The binder covers a surface built from helices and a neighbouring strand on the CinA C-terminal domain-containing protein of Aliivibrio fischeri. It is a nanobody whose three variable loops, CDR1, CDR2 and CDR3, all reach this surface. Every structure and binding effect described here is computed rather than measured.

Target sequence: MLGVPEELIEAFGAVSEPVVCAMVEGALKLSRADIVVAVSGVAGPGGGTAHKPVGTVCLAWGERQGGIRTDTFWFPGDRHAIRTAAITQGLLGVWEWVCKPALA

Starting binder: QVKLEESGGGLVQAGGSLRLSCAASGSIPHIYRMGWFRQAPGKEREFVADISVYVDYEYYADSVKGRFTIYRDNYKNTVYLQMNSLKPEDTAVYYCNARSYIRGRHYWGQGTQVTVSS

In silico complex, binder last:
């Protein structure tokens, strides 16, 4: 349990940027990890809506004392393709977080 | 647009206490942490403490740990910094800070002066 408030999920839905941000905060609190990625999405084949169709994935990345950023993606394909794309994007974001602070 | 309104600064004797308040208003749903930085004359702005808006997770700079307490009022979008056992080296302008998950933006208050006399 990451401590994400049920009110937040009710207000924005489980697939949302506020919720994945709260997941990162919970994970940083409960773990020794210095960098965390959280993901929530609609992989299908069901569960989509008009506003959050199958393929919608919210991601958050955070560093202990380094802030949190979120993004929302739509990935095509079946459940496997969506999951693979979400993992790939999550890992790419971790790489950019680690490697790009010096370039900013 | 995020607006931060600070209050509670002032002059206090060493060993005394003050409580700072910061109320957030405007477009705040993307704010996930609020807290305080301070800047003493001739020094860089330094982190003091912050707290998550979403989960029960606060963090303190080593220099204030055990003396300062940050807490929030979930209802009023307000954070408080209770400063106890104040020392002359705590003298600074204290700035409220809010952090957004949108591009890692920071929002800042106008600052409130805290002066601790010996």
């Amino acid at each position: 349990m990451l401590g994400v408030p049920e009110e937040l999920i009710e207000a924005f839905g489980a697939v949302s940027e506020p919720v994945v941000c709260a997941m990162v905060e919970g994970a940083l609190k409960l773990s020794r990890a210095d960098i965390v990625v959280a993901v929530s999405g609609v992989a299908g084949p069901g569960g989509g809506t008009a506003h959050k169709p199958v393929g919608t994935v919210c991601l958050a990345w955070g560093e202990r004392q380094g802030g949190i950023r979120t993004d929302t993606f739509w990935f095509p394909g079946d459940r496997h393709a969506i999951r693979t794309a979400a993992i790939t994007q999550g890992l790419l974001g971790v790489w950019e977080w680690v490697c790009k602070p010096a370039l900013a | 647009q995020v607006k931060l309104e600070e209050s509670g600064g002032g002059l206090v004797q060493a060993g005394g206490s003050l409580r700072l308040s910061c109320a957030a208003s405007g477009s705040i749903p993307h704010i996930y942490r609020m807290g305080w930085f301070r800047q003493a004359p001739g020094k860089e702005r330094e982190f003091v403490a912050d707290i998550s808006v979403y989960v029960d997770y606060e963090y303190y700079a080593d220099s204030v740990k055990g003396r300062f307490t940050i807490y929030r009022d979930n209802y009023k979008n307000t954070v408080y910094l209770q400063m106890n056992s104040l020392k002359p080296e705590d003298t600074a302008v204290y700035y409220c800070n809010a952090r957004s998950y949108i591009r890692g933006r920071h929002y800042w208050g106008q600052g409130t002066q805290v002066t601790v006399s010996s």

Residues are numbered sequentially along each chain, not by an antibody scheme. Each trial alters the template, the best design so far.

## Trial 1: Position 57

How does replacing tyrosine 57 with tryptophan alter the interaction? It is predicted to be enhanced.

In CDR2, Tyr57 lies against target Leu28 and Lys29 and hydrogen bonds to Arg64. Tryptophan gives up that bond but extends the packing to Glu25, while binder Tyr59 loses its packing against target Gln65. Broader coverage of the helix by the larger ring plausibly outweighs these losses. Trp57 enters the template.

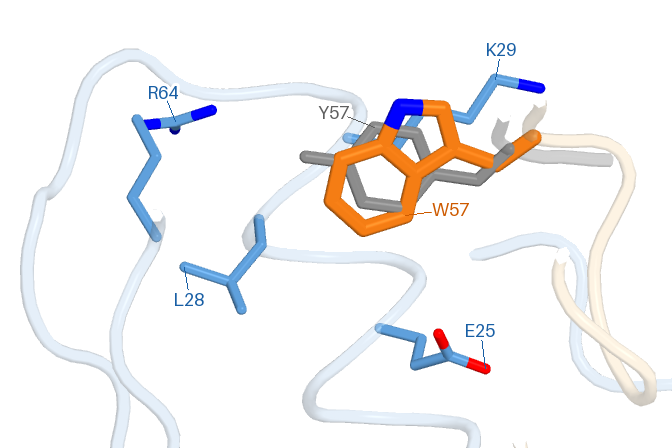
Tyrosine 57 (gray) to tryptophan (orange), with target Glu25, Leu28, Lys29 and Arg64 in blue. The close-ups each come from a single predicted structure, whose polar contacts are dashed; the text counts only contacts that most of the models share.

## Trial 2: Positions 52 and 101

How does serine 52 to threonine, with tyrosine 101 to methionine, compare with the template? It is predicted to fall far short.

In the template, CDR2's Ser52 hydrogen bonds to target Glu25. CDR3's Tyr101 rests against target Glu17, Pro18, Cys21 and Thr70, and makes a backbone-to-backbone hydrogen bond with Thr70. The variant cannot be placed reliably. Threonine's extra methyl may crowd its site, or flexible methionine may substitute poorly for a flat ring.

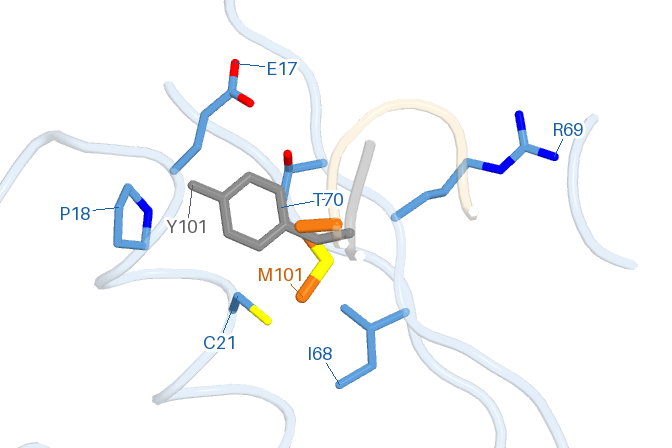
Tyrosine 101 to methionine, overlaid on the template's pose near target Glu17, Pro18, Cys21 and Thr70.

## Trial 3: Positions 33 and 101

Is binding enhanced by arginine 33 to leucine together with tyrosine 101 to histidine? No, the prediction is far worse.

CDR1's Arg33 lies against target Glu25 and forms a salt bridge with it, which leucine cannot do. Histidine offers a smaller, more polar ring to the patch around target Pro18 and Cys21. No dependable binding arrangement emerges, and either replacement could be responsible.

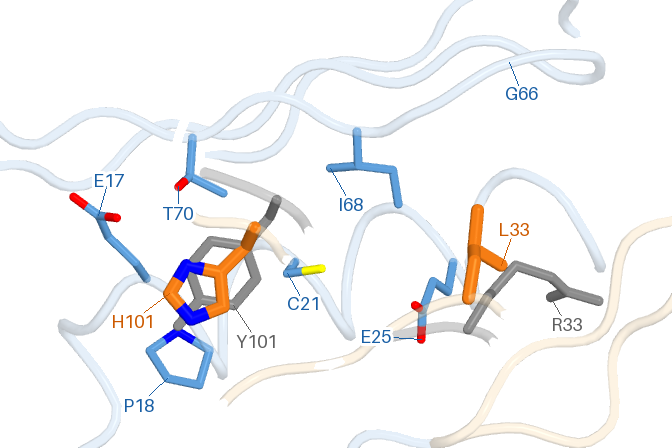
Arginine 33 to leucine and tyrosine 101 to histidine, with target Glu17, Pro18, Cys21, Glu25 and Thr70.

## Trial 4: Positions 56 and 101

What do aspartate 56 to glutamate and tyrosine 101 to glycine do to the interaction? They are expected to diminish it greatly.

CDR2's Asp56 hydrogen bonds through its backbone to target Lys29, which glutamate could in principle also do. Glycine removes the whole ring at 101 and may loosen CDR3. That makes it the likelier culprit, but the replacements are not separated and the variant's placement is uncertain.

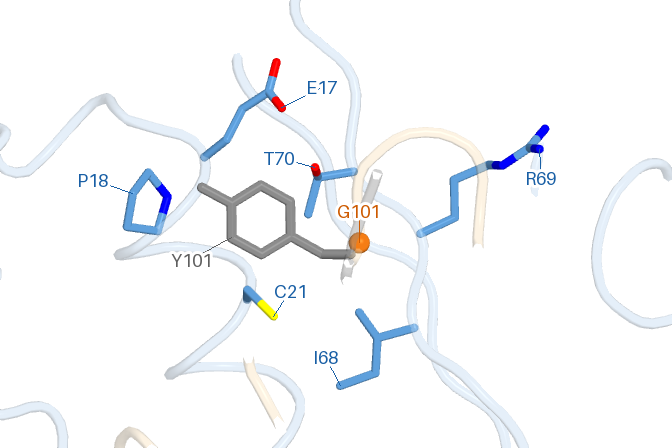
Tyrosine 101 to glycine, with target Glu17, Pro18, Cys21 and Thr70.

## Trial 5: Positions 52 and 54

How does serine 52 to glutamate, with tyrosine 54 to tryptophan, fare against the template? It is predicted to underperform by a wide margin.

CDR2's Tyr54 sits on a largely nonpolar patch of target Leu8, Pro18, Cys21 and Ala22, where tryptophan may be too bulky. Glutamate at 52 would bring a negative charge toward target Glu25. Either could explain why the variant finds no trustworthy position.

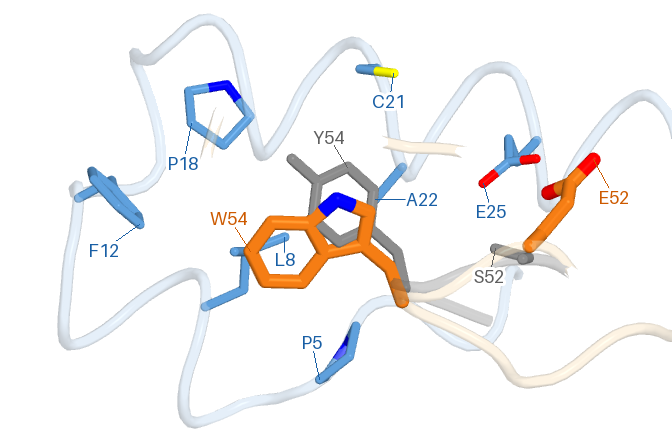
Serine 52 to glutamate and tyrosine 54 to tryptophan, overlaid on the template's pose near target Leu8, Pro18, Cys21, Ala22 and Glu25.

## Trial 6: Position 55

Does valine 55 to threonine strengthen binding? No, computed binding is far poorer.

CDR2's Val55 leans against target Glu25. Threonine has nearly the same shape but exchanges a methyl for a hydroxyl, and the complex is no longer modelled with confidence. The site probably needs a nonpolar surface, since shielding a hydroxyl from water is costly without a hydrogen-bond partner.

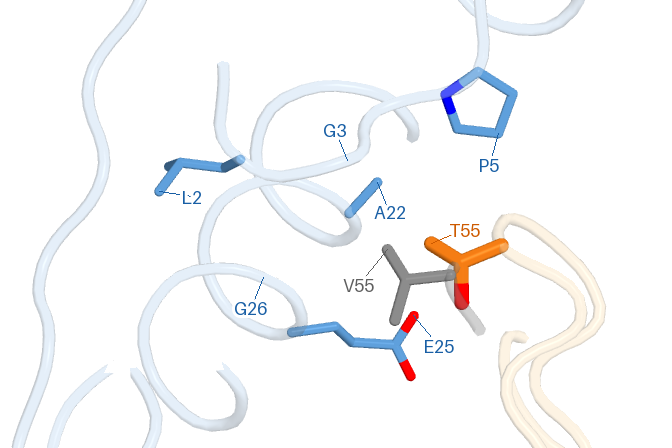
Valine 55 to threonine, with target Ala22, Glu25 and Gly26.

## Trial 7: Position 101

How does tyrosine 101 to phenylalanine affect the interaction? It is predicted to leave it essentially unaltered.

Phenylalanine keeps the contacts with target Glu17, Pro18, Cys21 and Thr70, including the backbone hydrogen bond. The hydroxyl therefore seems dispensable. With no clear gain, the template retains tyrosine.

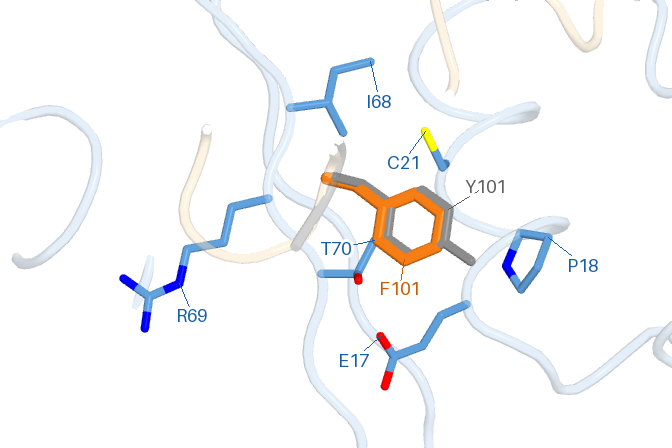
Tyrosine 101 to phenylalanine, with target Glu17, Pro18, Cys21 and Thr70.

## Trial 8: Position 29

Where does proline 29 to arginine stand relative to the template? It is predicted to match it roughly.

CDR1's Pro29 only grazes target Phe12, while the longer arginine lies against it. The added contact may be offset by the loss of proline's rigidity. Proline stays.

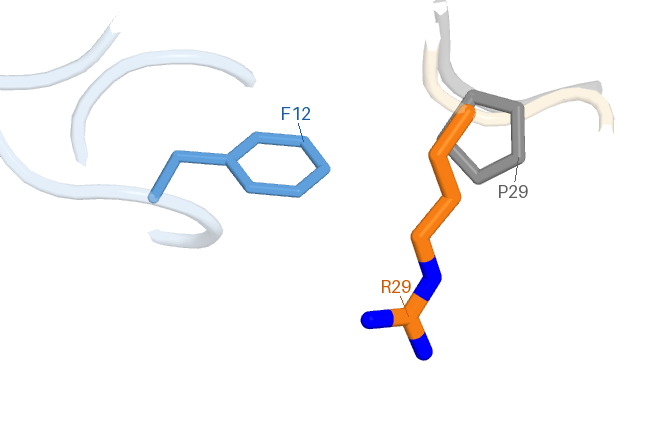
Proline 29 to arginine, beside target Phe12.

## Trial 9: Positions 52 and 99

Is binding improved by serine 52 to aspartate plus arginine 99 to tyrosine? No, it is expected to be much weaker.

CDR3's Arg99 hydrogen bonds to the backbone of target Gly66, a bond tyrosine may be unable to reproduce. Aspartate at 52 would set an acid beside target Glu25. The variant has no reliable placement, and this trial cannot divide the blame.

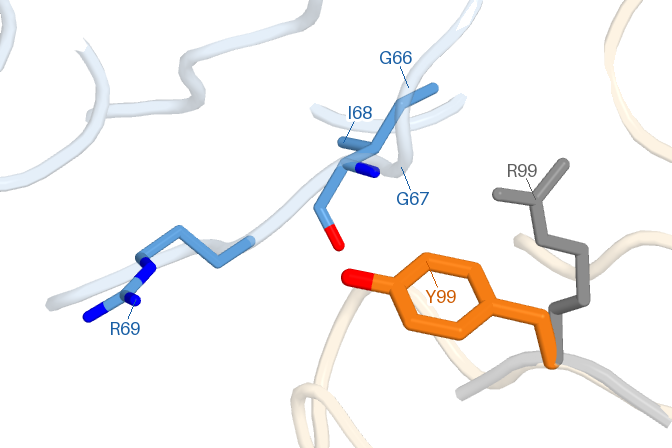
Arginine 99 to tyrosine, overlaid on the template's pose near target Gly66, Gly67, Ile68 and Arg69.

## Trial 10: Position 104

What does glycine 104 to tyrosine do to the interaction? It is predicted to weaken it sharply.

CDR3's Gly104 just brushes target Ile68 and Arg69. Tyrosine reaches target Gly67 and Trp97 and hydrogen bonds to Arg69, but binder Tyr101 loses its backbone bond to target Thr70. The loop may need glycine's small size or flexibility to sit properly against the strand.

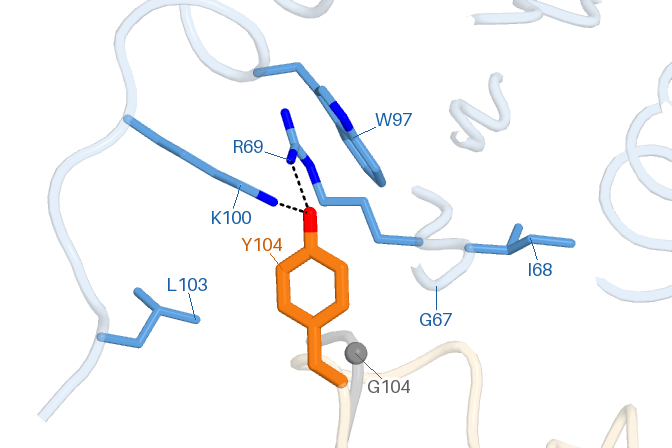
Glycine 104 to tyrosine, with target Gly67, Ile68, Arg69 and Trp97.

## Trial 11: Position 52

How does serine 52 to aspartate alone compare with the template? The modelled variant does far worse.

A hydroxyl that hydrogen bonds to target Glu25 gives way to a carboxylate that probably repels it, and no convincing complex results. This replacement is enough to account for trial 9, leaving the effect of Tyr99 unknown. All three variants altering Ser52 to an acid fare badly, as does the one containing threonine, which suggests a need for a small, neutral hydrogen-bond donor.

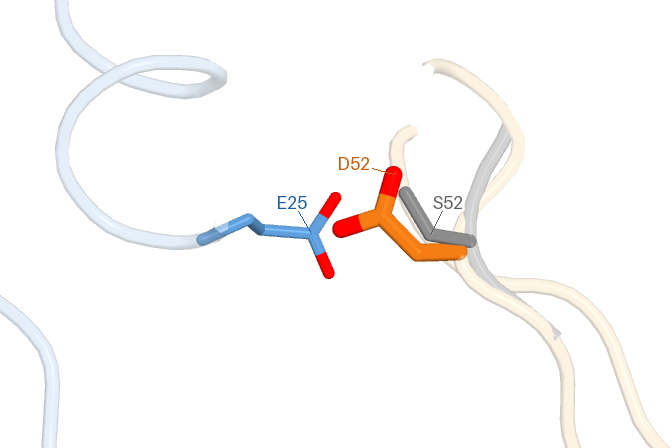
Serine 52 to aspartate, overlaid on the template's pose beside target Glu25.

## Trial 12: Position 54

Is binding enhanced by tyrosine 54 to phenylalanine? Yes, it is predicted to be enhanced.

The ring touches target Leu8, Pro18, Cys21 and Ala22 both before and after, so the contacts alone do not explain the gain. This largely nonpolar patch probably prefers a ring without a hydroxyl. Phe54 joins Trp57 in the template.

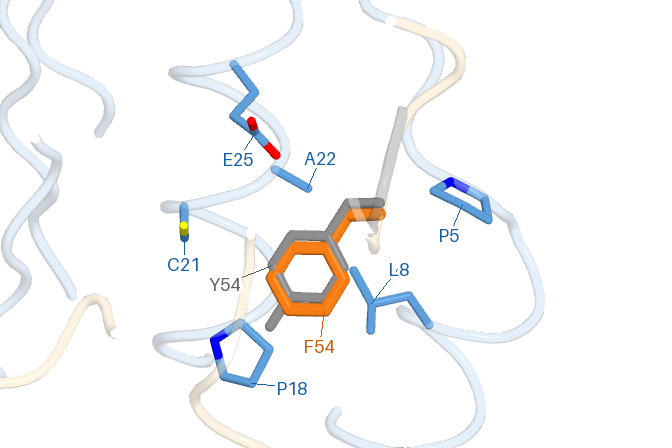
Tyrosine 54 to phenylalanine, with target Leu8, Pro18, Cys21 and Ala22.

## Trial 13: Position 104

On the updated template, how does glycine 104 to tyrosine alter the interaction? Predicted binding again drops steeply.

Where glycine only skims target Ile68 and Arg69, tyrosine now lies against Gly67, Ile68 and Trp97. This time the backbone bond from binder Tyr101 is not lost, so its loss cannot be the whole explanation for trial 10. Strain in the loop could account for both results, though the contacts do not establish it.

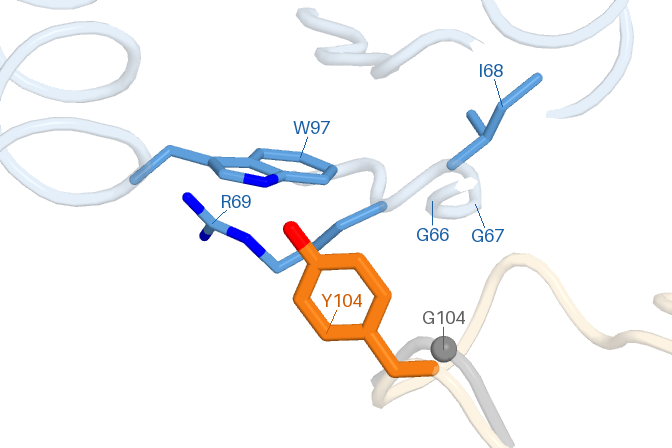
Glycine 104 to tyrosine, with target Gly67, Ile68, Arg69 and Trp97.

## Trial 14: Positions 55 and 101

How does valine 55 to isoleucine, with tyrosine 101 to phenylalanine, measure up to the template? It is predicted to outperform it.

Val55 touches target Ala22 and Glu25 in this template, and isoleucine keeps those partners while adding nonpolar bulk. Phe101 preserves the tyrosine's contacts. Its neutral result in trial 7 hints that isoleucine supplies the gain, perhaps through a snugger fit, but that trial uses an earlier template and Ile55 is never tested alone. Both replacements are carried forward.

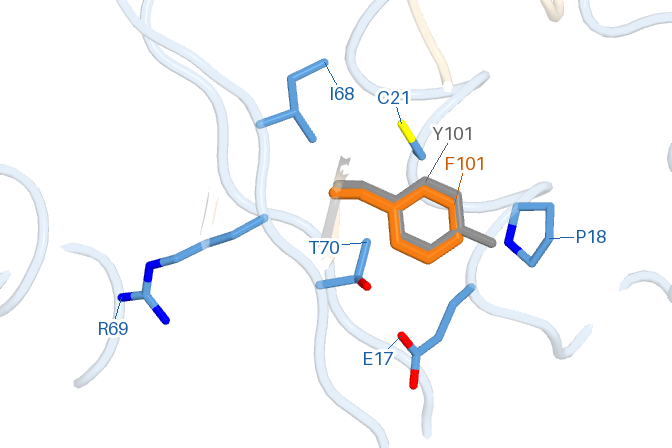
Tyrosine 101 to phenylalanine, with target Glu17, Pro18, Cys21 and Thr70.

## Trial 15: Position 102

Does isoleucine 102 to valine improve binding? No, the computed binding is about the same.

Neither residue makes lasting contact with the target from this CDR3 position, so trimming a carbon presumably matters little. The template keeps isoleucine.

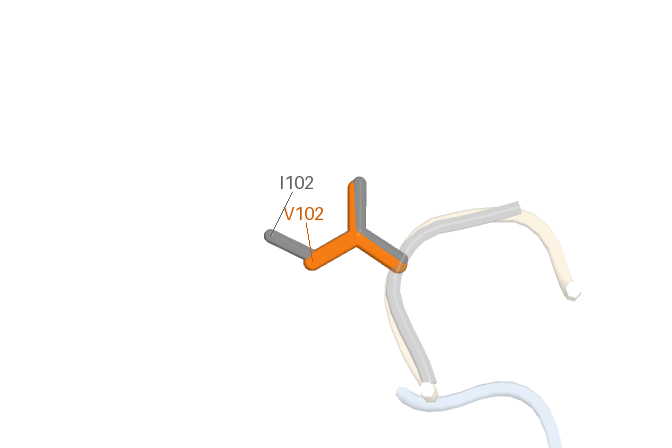
Isoleucine 102 to valine, with no target residue near enough to be drawn.

## Trial 16: Position 33

How does arginine 33 to asparagine change the interaction? It is predicted to diminish it.

Short, neutral asparagine loses the salt bridge to target Glu25 and makes no persistent contact in its place. Neighbouring binder Tyr32 also loses its packing against Glu25. The arginine thus appears both to balance the charge and to help position CDR1, and it stays.

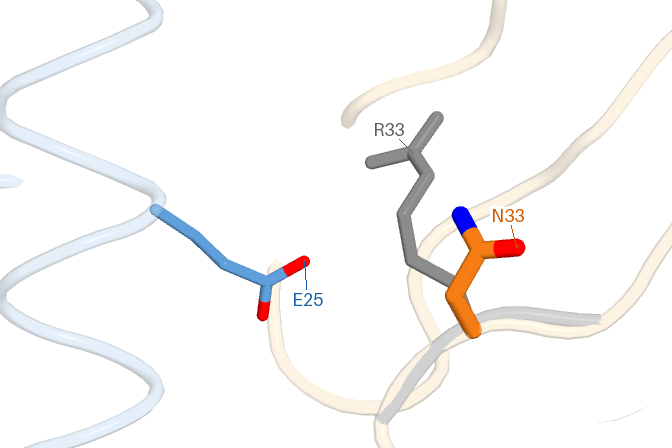
Arginine 33 to asparagine, beside target Glu25.

## What the target wants

The best design comes from trial 14 and carries Phe54, Ile55, Trp57 and Phe101. It is predicted to bind far better than the starting design, with a confidently modelled interface.

Final binder: QVKLEESGGGLVQAGGSLRLSCAASGSIPHIYRMGWFRQAPGKEREFVADISVFIDWEYYADSVKGRFTIYRDNYKNTVYLQMNSLKPEDTAVYYCNARSFIRGRHYWGQGTQVTVSS

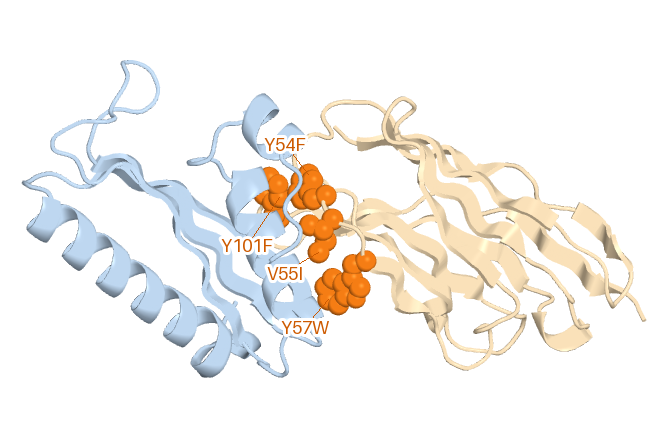
The final complex, with the target pale blue, the binder pale orange and the side chains that differ from the start as orange spheres.

The predictions favor polar partners for target Glu25, namely a positive Arg33 and a small, neutral Ser52, surrounded by nonpolar packing. That means phenylalanine at binder position 54 against target Leu8, Pro18, Cys21 and Ala22, an aliphatic residue such as isoleucine at 55, and tryptophan at 57 across target Glu25, Leu28 and Lys29. At binder position 101, phenylalanine and tyrosine serve about equally.

Backbone hydrogen bonds complete the modelled interface, linking binder Tyr32 to target Ile68, binder Asp56 to target Lys29, and binder Phe101 to target Thr70. Binder positions 29 and 102 tolerate the replacements tried.

The predictions argue against an acid at 52, a polar residue at 55, bulk at 104 and loss of the charge at 33. Methionine, histidine and glycine at 101 are also suspect, although each appears only alongside another replacement.